Researcher: The target is sulfhydryl oxidase: MSSQARRSGAAAALEEDCERPSCQTMKSLFKDALKANRSGGKVPATPVECPLRSEELGRSTWGFLHSAAAWYPEQPSDSEKQAARNLVSSIAALYPCSYCAADFRVDTAQSPPRVNSRTEFAAWLCEQHNKVNAKLGKPIFDCALNSLDKRWRIGPDECNGSGNGTAEGHQ

The starting nanobody, numbered sequentially like the target, is: EVQLVESGGGLVQAGGSLGLSCSASGLTSSILVTGWYRQAPGKQREFVARITAFGKIKYADTVKGRFTISRDNAKNTVYLQMNSLKPEDTAVYYCSSVLVTGKEYWGQGTLVTVSS

This is the structural model for those sequences.
């Protein structure tokens, strides 16, 4: 009996051992879909959203990259190192803002990604983000690993104390 | 160790001009932003001007049109040309640089005195 890719993909991503914030969101979506199916089977149609504008696209792209770096292995395999290099080069080639992509290609050609550990890759990515922020006049972030982990891996105490809670410290 | 050294301070008459410089040494990574700040006796430190590695410049409203910030990439040096000086410009002037890593460094400051 083979594990069908169709079954193992979604079910494996939702296994209870995954404590990452991204897994918690998937568990919630899966549970909501199951509840809607039980309740009479109709999920309301979502209005068609506009395509992302440049600021929102940038924020989402940096969010993805920083999350990937935060969970990059401390001792990556050769194939994981190559995947990280490919991720960076693919973003530099395909990002749908030609001015932004060209700047990123130049920056990453001059400073190739440091992929030998999570510490180095996370710091490297933060440095590239800081270059972009400097070009835009935005604040510069501290690239120390504890600062990066606070923002991208652990979060403030309210995230840890209540999971992805409603920021109970702010209610 | 990273060091920022200001120079060019001194005494100048109102209406005169003075050039400051901020030289960086011992850099562990690239400088992204260098700024000038000033602190008059009994007052809080205030922003004066900043320049990025990419040439983006900002001035405080109180100095706009009188002060010019510039940089020499080859020397890792940032300059503040101060023209049409007023007694209110009297302060200790500090430079601050933020590296690509986000680390921030400050110079020891240089005194500018503008006499009436």

Modeller: All structures and outcomes here are computed rather than measured, with each effect judged at the predicted binding interface.

Researcher: What do T52S and F54V do in the binder's CDR2?

Modeller: Predicted affinity falls sharply. In the starting design, our template, F54 rests against the target's helical K131, A134 and K135, while T52 grazes A134. Smaller side chains may cover that helix poorly, but the mutant cannot be placed reliably, so its contacts are unknown.

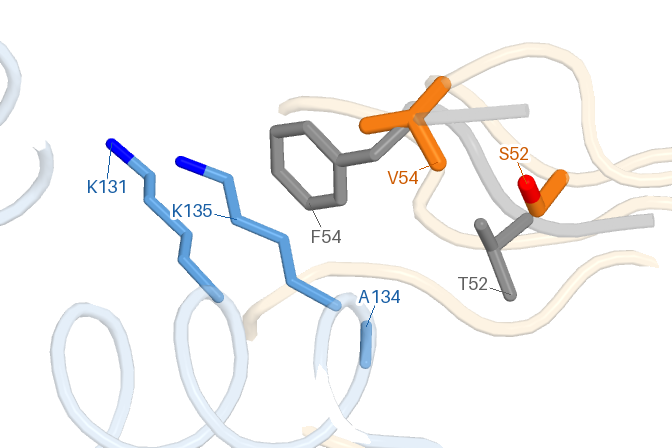
F54V and T52S beside target K131, A134 and K135, with old side chains gray, new ones orange and target residues blue. In every panel, a dashed line is a polar contact in that particular model; the text follows the consensus of the predictions, so the two can differ.

Researcher: What about L32I in CDR1 with F54L?

Modeller: They are predicted to destabilize the complex greatly, leaving no dependable binding geometry. The template's L32 lies against target N130, K131 and A134, sharing a patch with F54. Both replacements remain hydrophobic, which suggests that shape matters here too.

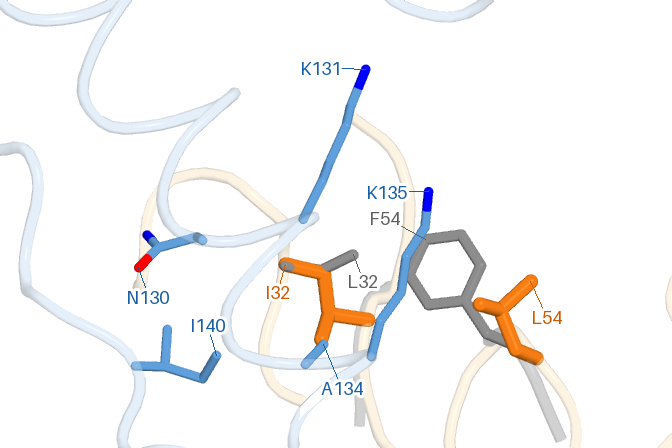
L32I and F54L near target N130, K131, A134, K135 and I140.

Researcher: And F54V paired with T101V in CDR3?

Modeller: The predicted effect is strongly negative, and the binder's position becomes uncertain. T101 hydrogen-bonds to target C143 backbone to backbone, which valine could also do. I therefore suspect the lost aromatic ring, though neither substitution is isolated.

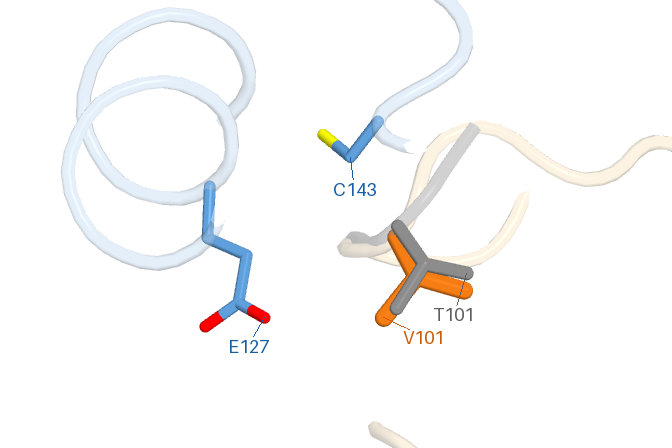
T101V beside target E127 and C143.

Researcher: How does CDR3 take V100F and G102I?

Modeller: Predicted affinity drops steeply. In the template, V100 contacts target E127 and K131 and makes a backbone hydrogen bond to N130, while G102 skims target N130 and the I140 to D142 loop. Added bulk could crowd either spot, but there is no trustworthy mutant arrangement to inspect.

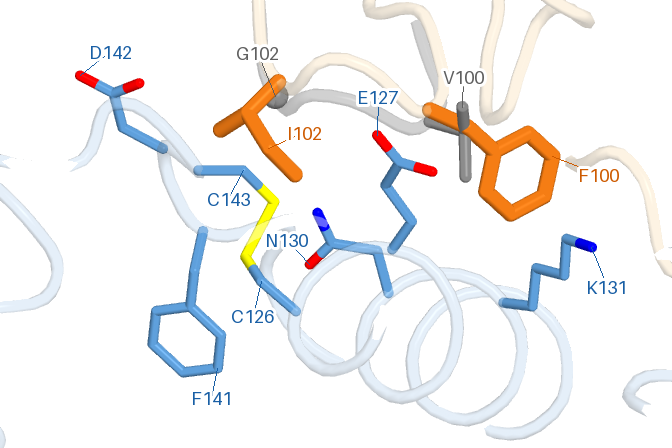
G102I and V100F overlaid on the template's pose, near target E127, N130, K131, F141 and D142.

Researcher: Suppose the substitutions are polar, F54E and V100N?

Modeller: That mutant is predicted to be far less stable as a complex, with no clear placement. F54 and V100 both lean on target K131, probably using its hydrocarbon stem. Polar replacements would suit that surface poorly, even though glutamate complements lysine's charge.

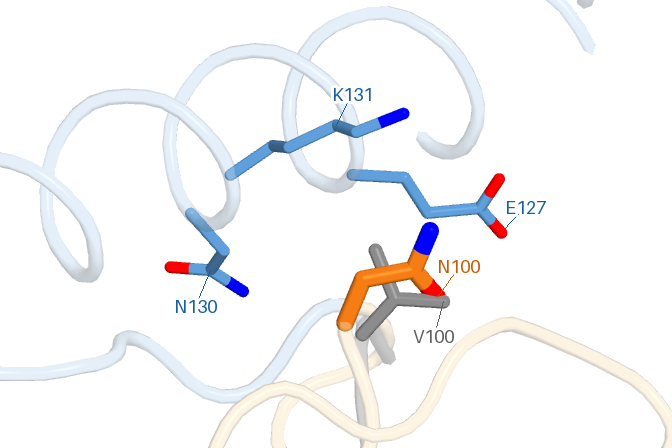
V100N with target E127, N130 and K131.

Researcher: What happens with T52R and F54L?

Modeller: The predicted effect is large and negative. The small threonine beside target A134 becomes long and positive near the target's lysines, and the binder's ring is removed. Crowding, repulsion or lost packing could each contribute, but the new contacts are unresolved.

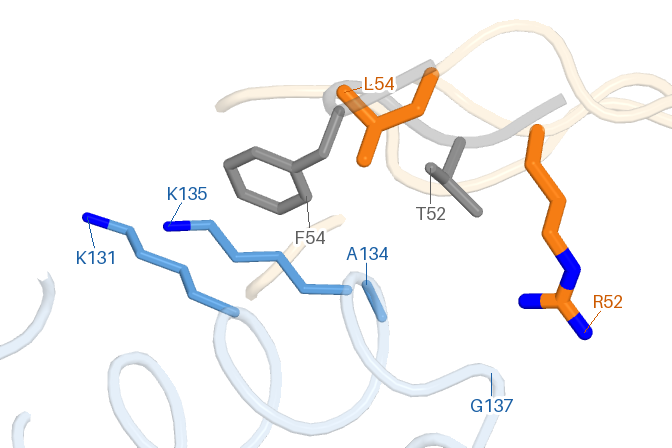
F54L and T52R near target K131, A134, K135 and G137.

Researcher: And F54Y with V100I?

Modeller: Predicted affinity rises, and this mutant becomes the template. Y54 keeps a ring against target A134 and K135, while I100 retains valine's contacts with target E127, K131 and N130. Binder residues 54 and 32 both stop packing against K131, so the contacts alone do not explain the gain.

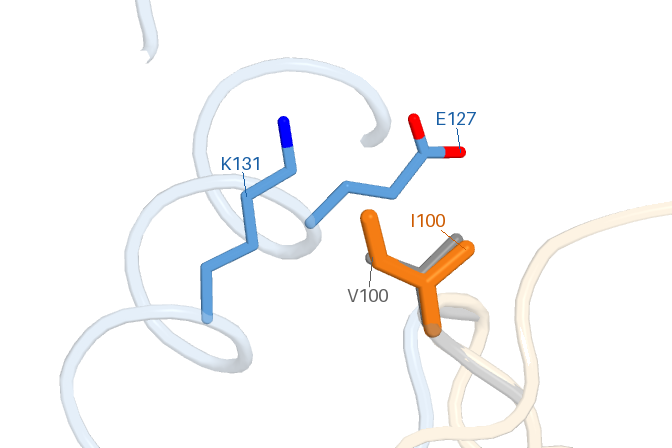
V100I beside target E127 and K131.

Researcher: From there, what do L32F and T52I give?

Modeller: A steep fall in predicted affinity, without a reliable pose. In this template, L32 nestles against target N130, A134 and I140, and T52 hydrogen-bonds to the backbone of A134. Isoleucine has no hydroxyl for that bond, and phenylalanine may be too large for leucine's space.

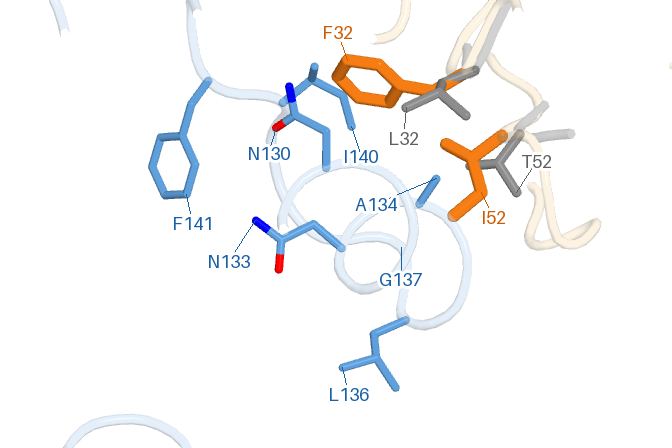
L32F and T52I superimposed on the template's pose, near target N130, A134, G137 and I140.

Researcher: What about R50H in CDR2, together with the reversal Y54F?

Modeller: The pair is predicted to destabilize the complex substantially. R50 hydrogen-bonds to the backbone of target G137, whereas the shorter H50 makes no lasting contact. F54 still covers target A134 and K135, which points toward the lost arginine, although tyrosine's hydroxyl may also matter.

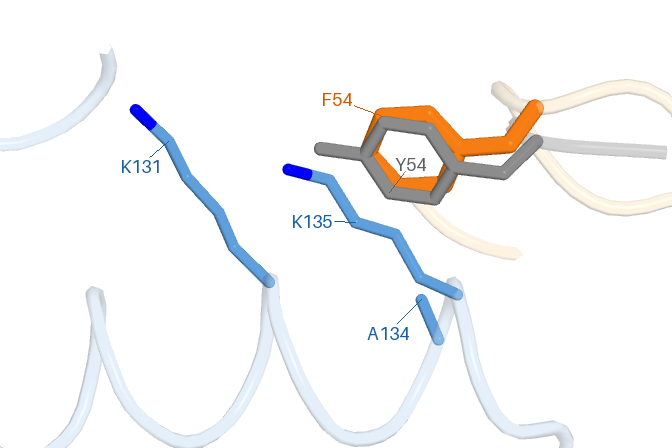
Y54F with target K131, A134 and K135.

Researcher: How do Y54N and, in CDR3, V98R fare?

Modeller: Their predicted effect is strongly negative, and no convincing complex emerges. Y54N removes the ring from target A134 and K135, while V98R puts a long, charged side chain where valine meets the target's hydrophobic I140. Either could spoil the fit.

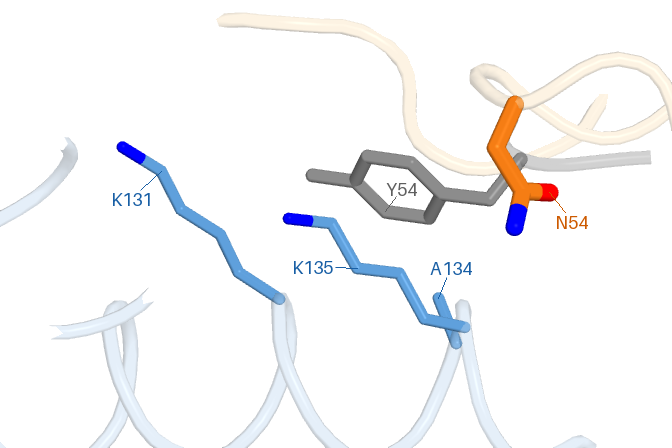
Y54N near target K131, A134 and K135.

Researcher: And T34S in CDR1 with I100V?

Modeller: Predicted affinity is essentially unchanged, so the template stays. Neither T34 nor S34 steadily touches the target. V100 makes the same contacts as isoleucine, and binder L32 regains target K131. This hints that tyrosine drives the earlier gain, though T34S clouds the comparison.

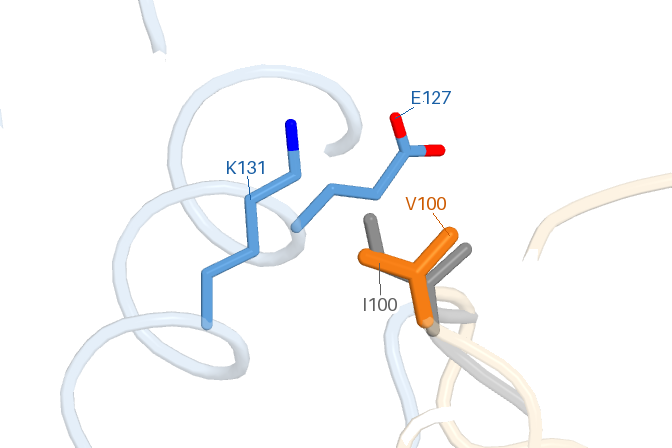
I100V beside target E127 and K131.

Researcher: What if Y54N comes with T101S?

Modeller: Predicted affinity falls a long way. S101 preserves the backbone bond to target C143, but N54 only brushes K135. Binder V33 loses target I140, and R50 loses its bond to G137. Binder K56 trades packing on target K135 for a bond to its backbone, and L32 picks up K131. Losing the ring plausibly shifts the wider interface, though serine may contribute.

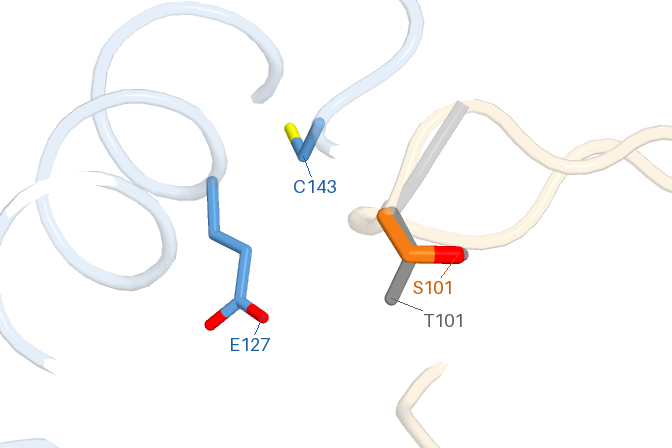
T101S with target E127 and C143.

Researcher: What do I100N and T101I do together?

Modeller: They are predicted to destabilize the complex, plainly but not drastically. The backbone bonds to target N130 and C143 survive. N100 gives up isoleucine's packing against target E127 and K131, and I101's new contact with E127 apparently does not compensate.

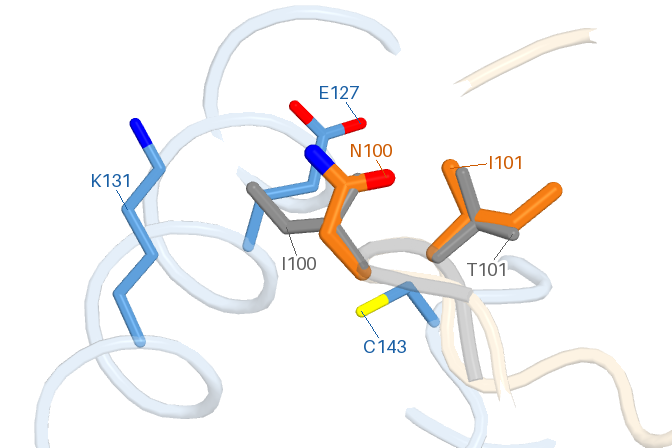
T101I and I100N near target E127, K131 and C143.

Researcher: How about T52N and I100Y?

Modeller: The predicted effect is severely negative, with the binding geometry left undetermined. Asparagine may not reproduce T52's bond to target A134, and tyrosine may not fit against E127 and K131. That echoes the V100F mutant, although both rings arrive alongside another substitution.

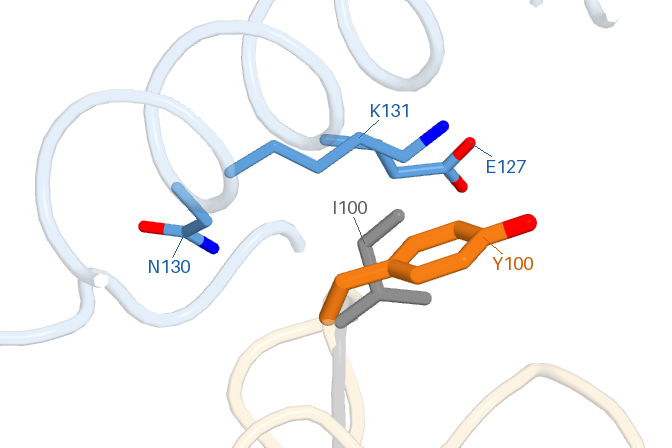
I100Y beside target E127, N130 and K131.

Researcher: And V98T with I100V?

Modeller: The predicted effect is about neutral, and neither is carried forward. T98, shaped much like valine, still sits against target I140, and V100 keeps isoleucine's contacts. Elsewhere, binder L32 gains packing on target K131, while K56 loses it on K135.

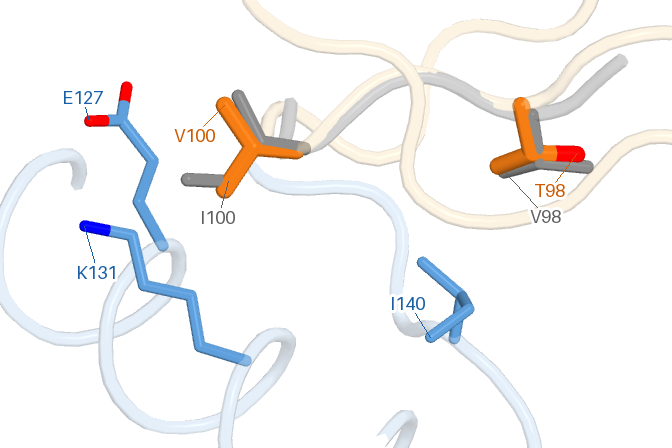
I100V and V98T with target E127, K131 and I140.

Researcher: What comes of S30E in CDR1 and G55D in CDR2?

Modeller: They are predicted to stabilize the complex, and both join the template. Neither original residue has a persistent target contact. E30 now just reaches target K131, D55 holds no contact, and binder I100 stops packing on K131. Direct contacts explain little, but the added negative charges may attract target K131 and K135 from a distance.

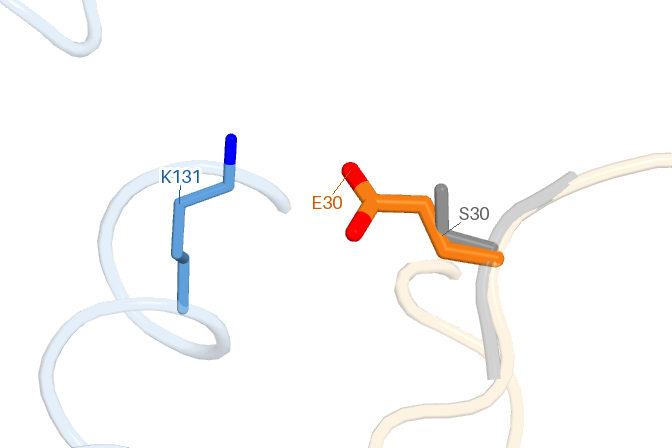
S30E beside target K131.

Researcher: What about K56Q in CDR2 with G102N?

Modeller: Predicted affinity falls sharply, and the mutant has no credible placement. The template's K56 lies along target K135 and G137, while G102 lightly touches target N130 and the I140 to C143 loop. Glutamine may pack less well, or, as suspected for G102I, a side chain at 102 may lack room.

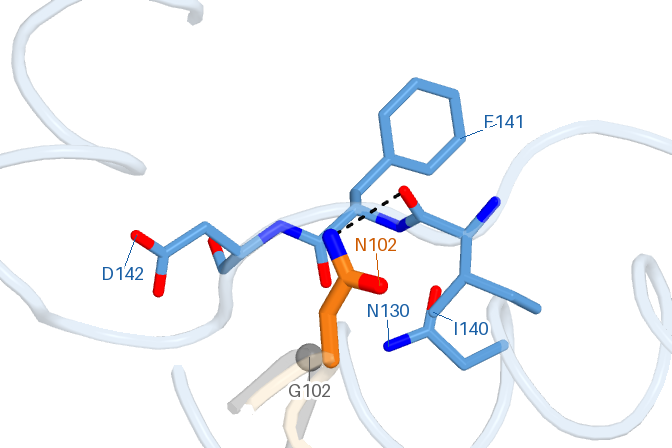
G102N near target N130, I140, F141 and D142.

Researcher: Which design is best overall?

Modeller: The one carrying S30E, F54Y, G55D and V100I, with a confidently modelled interface and predicted affinity far above the start: EVQLVESGGGLVQAGGSLGLSCSASGLTSEILVTGWYRQAPGKQREFVARITAYDKIKYADTVKGRFTISRDNAKNTVYLQMNSLKPEDTAVYYCSSVLITGKEYWGQGTLVTVSS

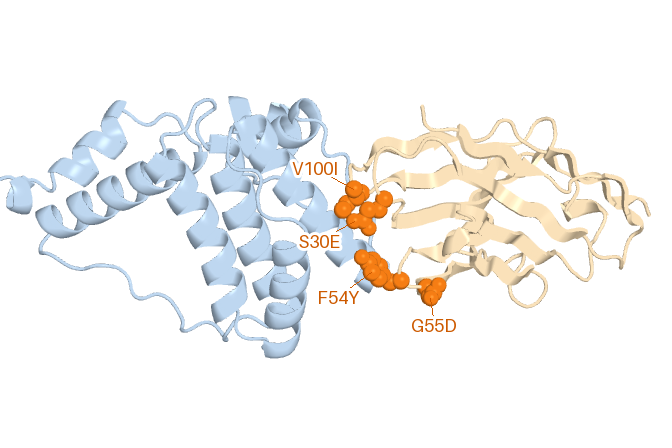
The final complex, with the target pale blue, the binder pale orange and side chains that differ from the start as orange spheres.

Researcher: So what does this target want from a binder?

Modeller: The predictions favor close coverage of the target helix from E127 to K135 and the loop that follows. On the binder, that means an aromatic ring at 54, probably best as tyrosine, leucine at 32, and isoleucine or valine at 100. Target I140 is met by binder L32, V33 and a compact valine or threonine at 98.

They also favor keeping the binder's hydrogen bonds: from R50 and T52 to the target backbone at G137 and A134, and from the backbone at 100 and 101 to target N130 and C143. K56 and G102 are best retained, and the acidic pair at 30 and 55 appears helpful.

The predictions disfavor mutants that remove the ring at 54, put rings at 32 or 100, make 100 polar, replace R50 or T52, or add bulk at 98 or 102. Every mutant pairs two substitutions, so each preference for a single position remains an inference.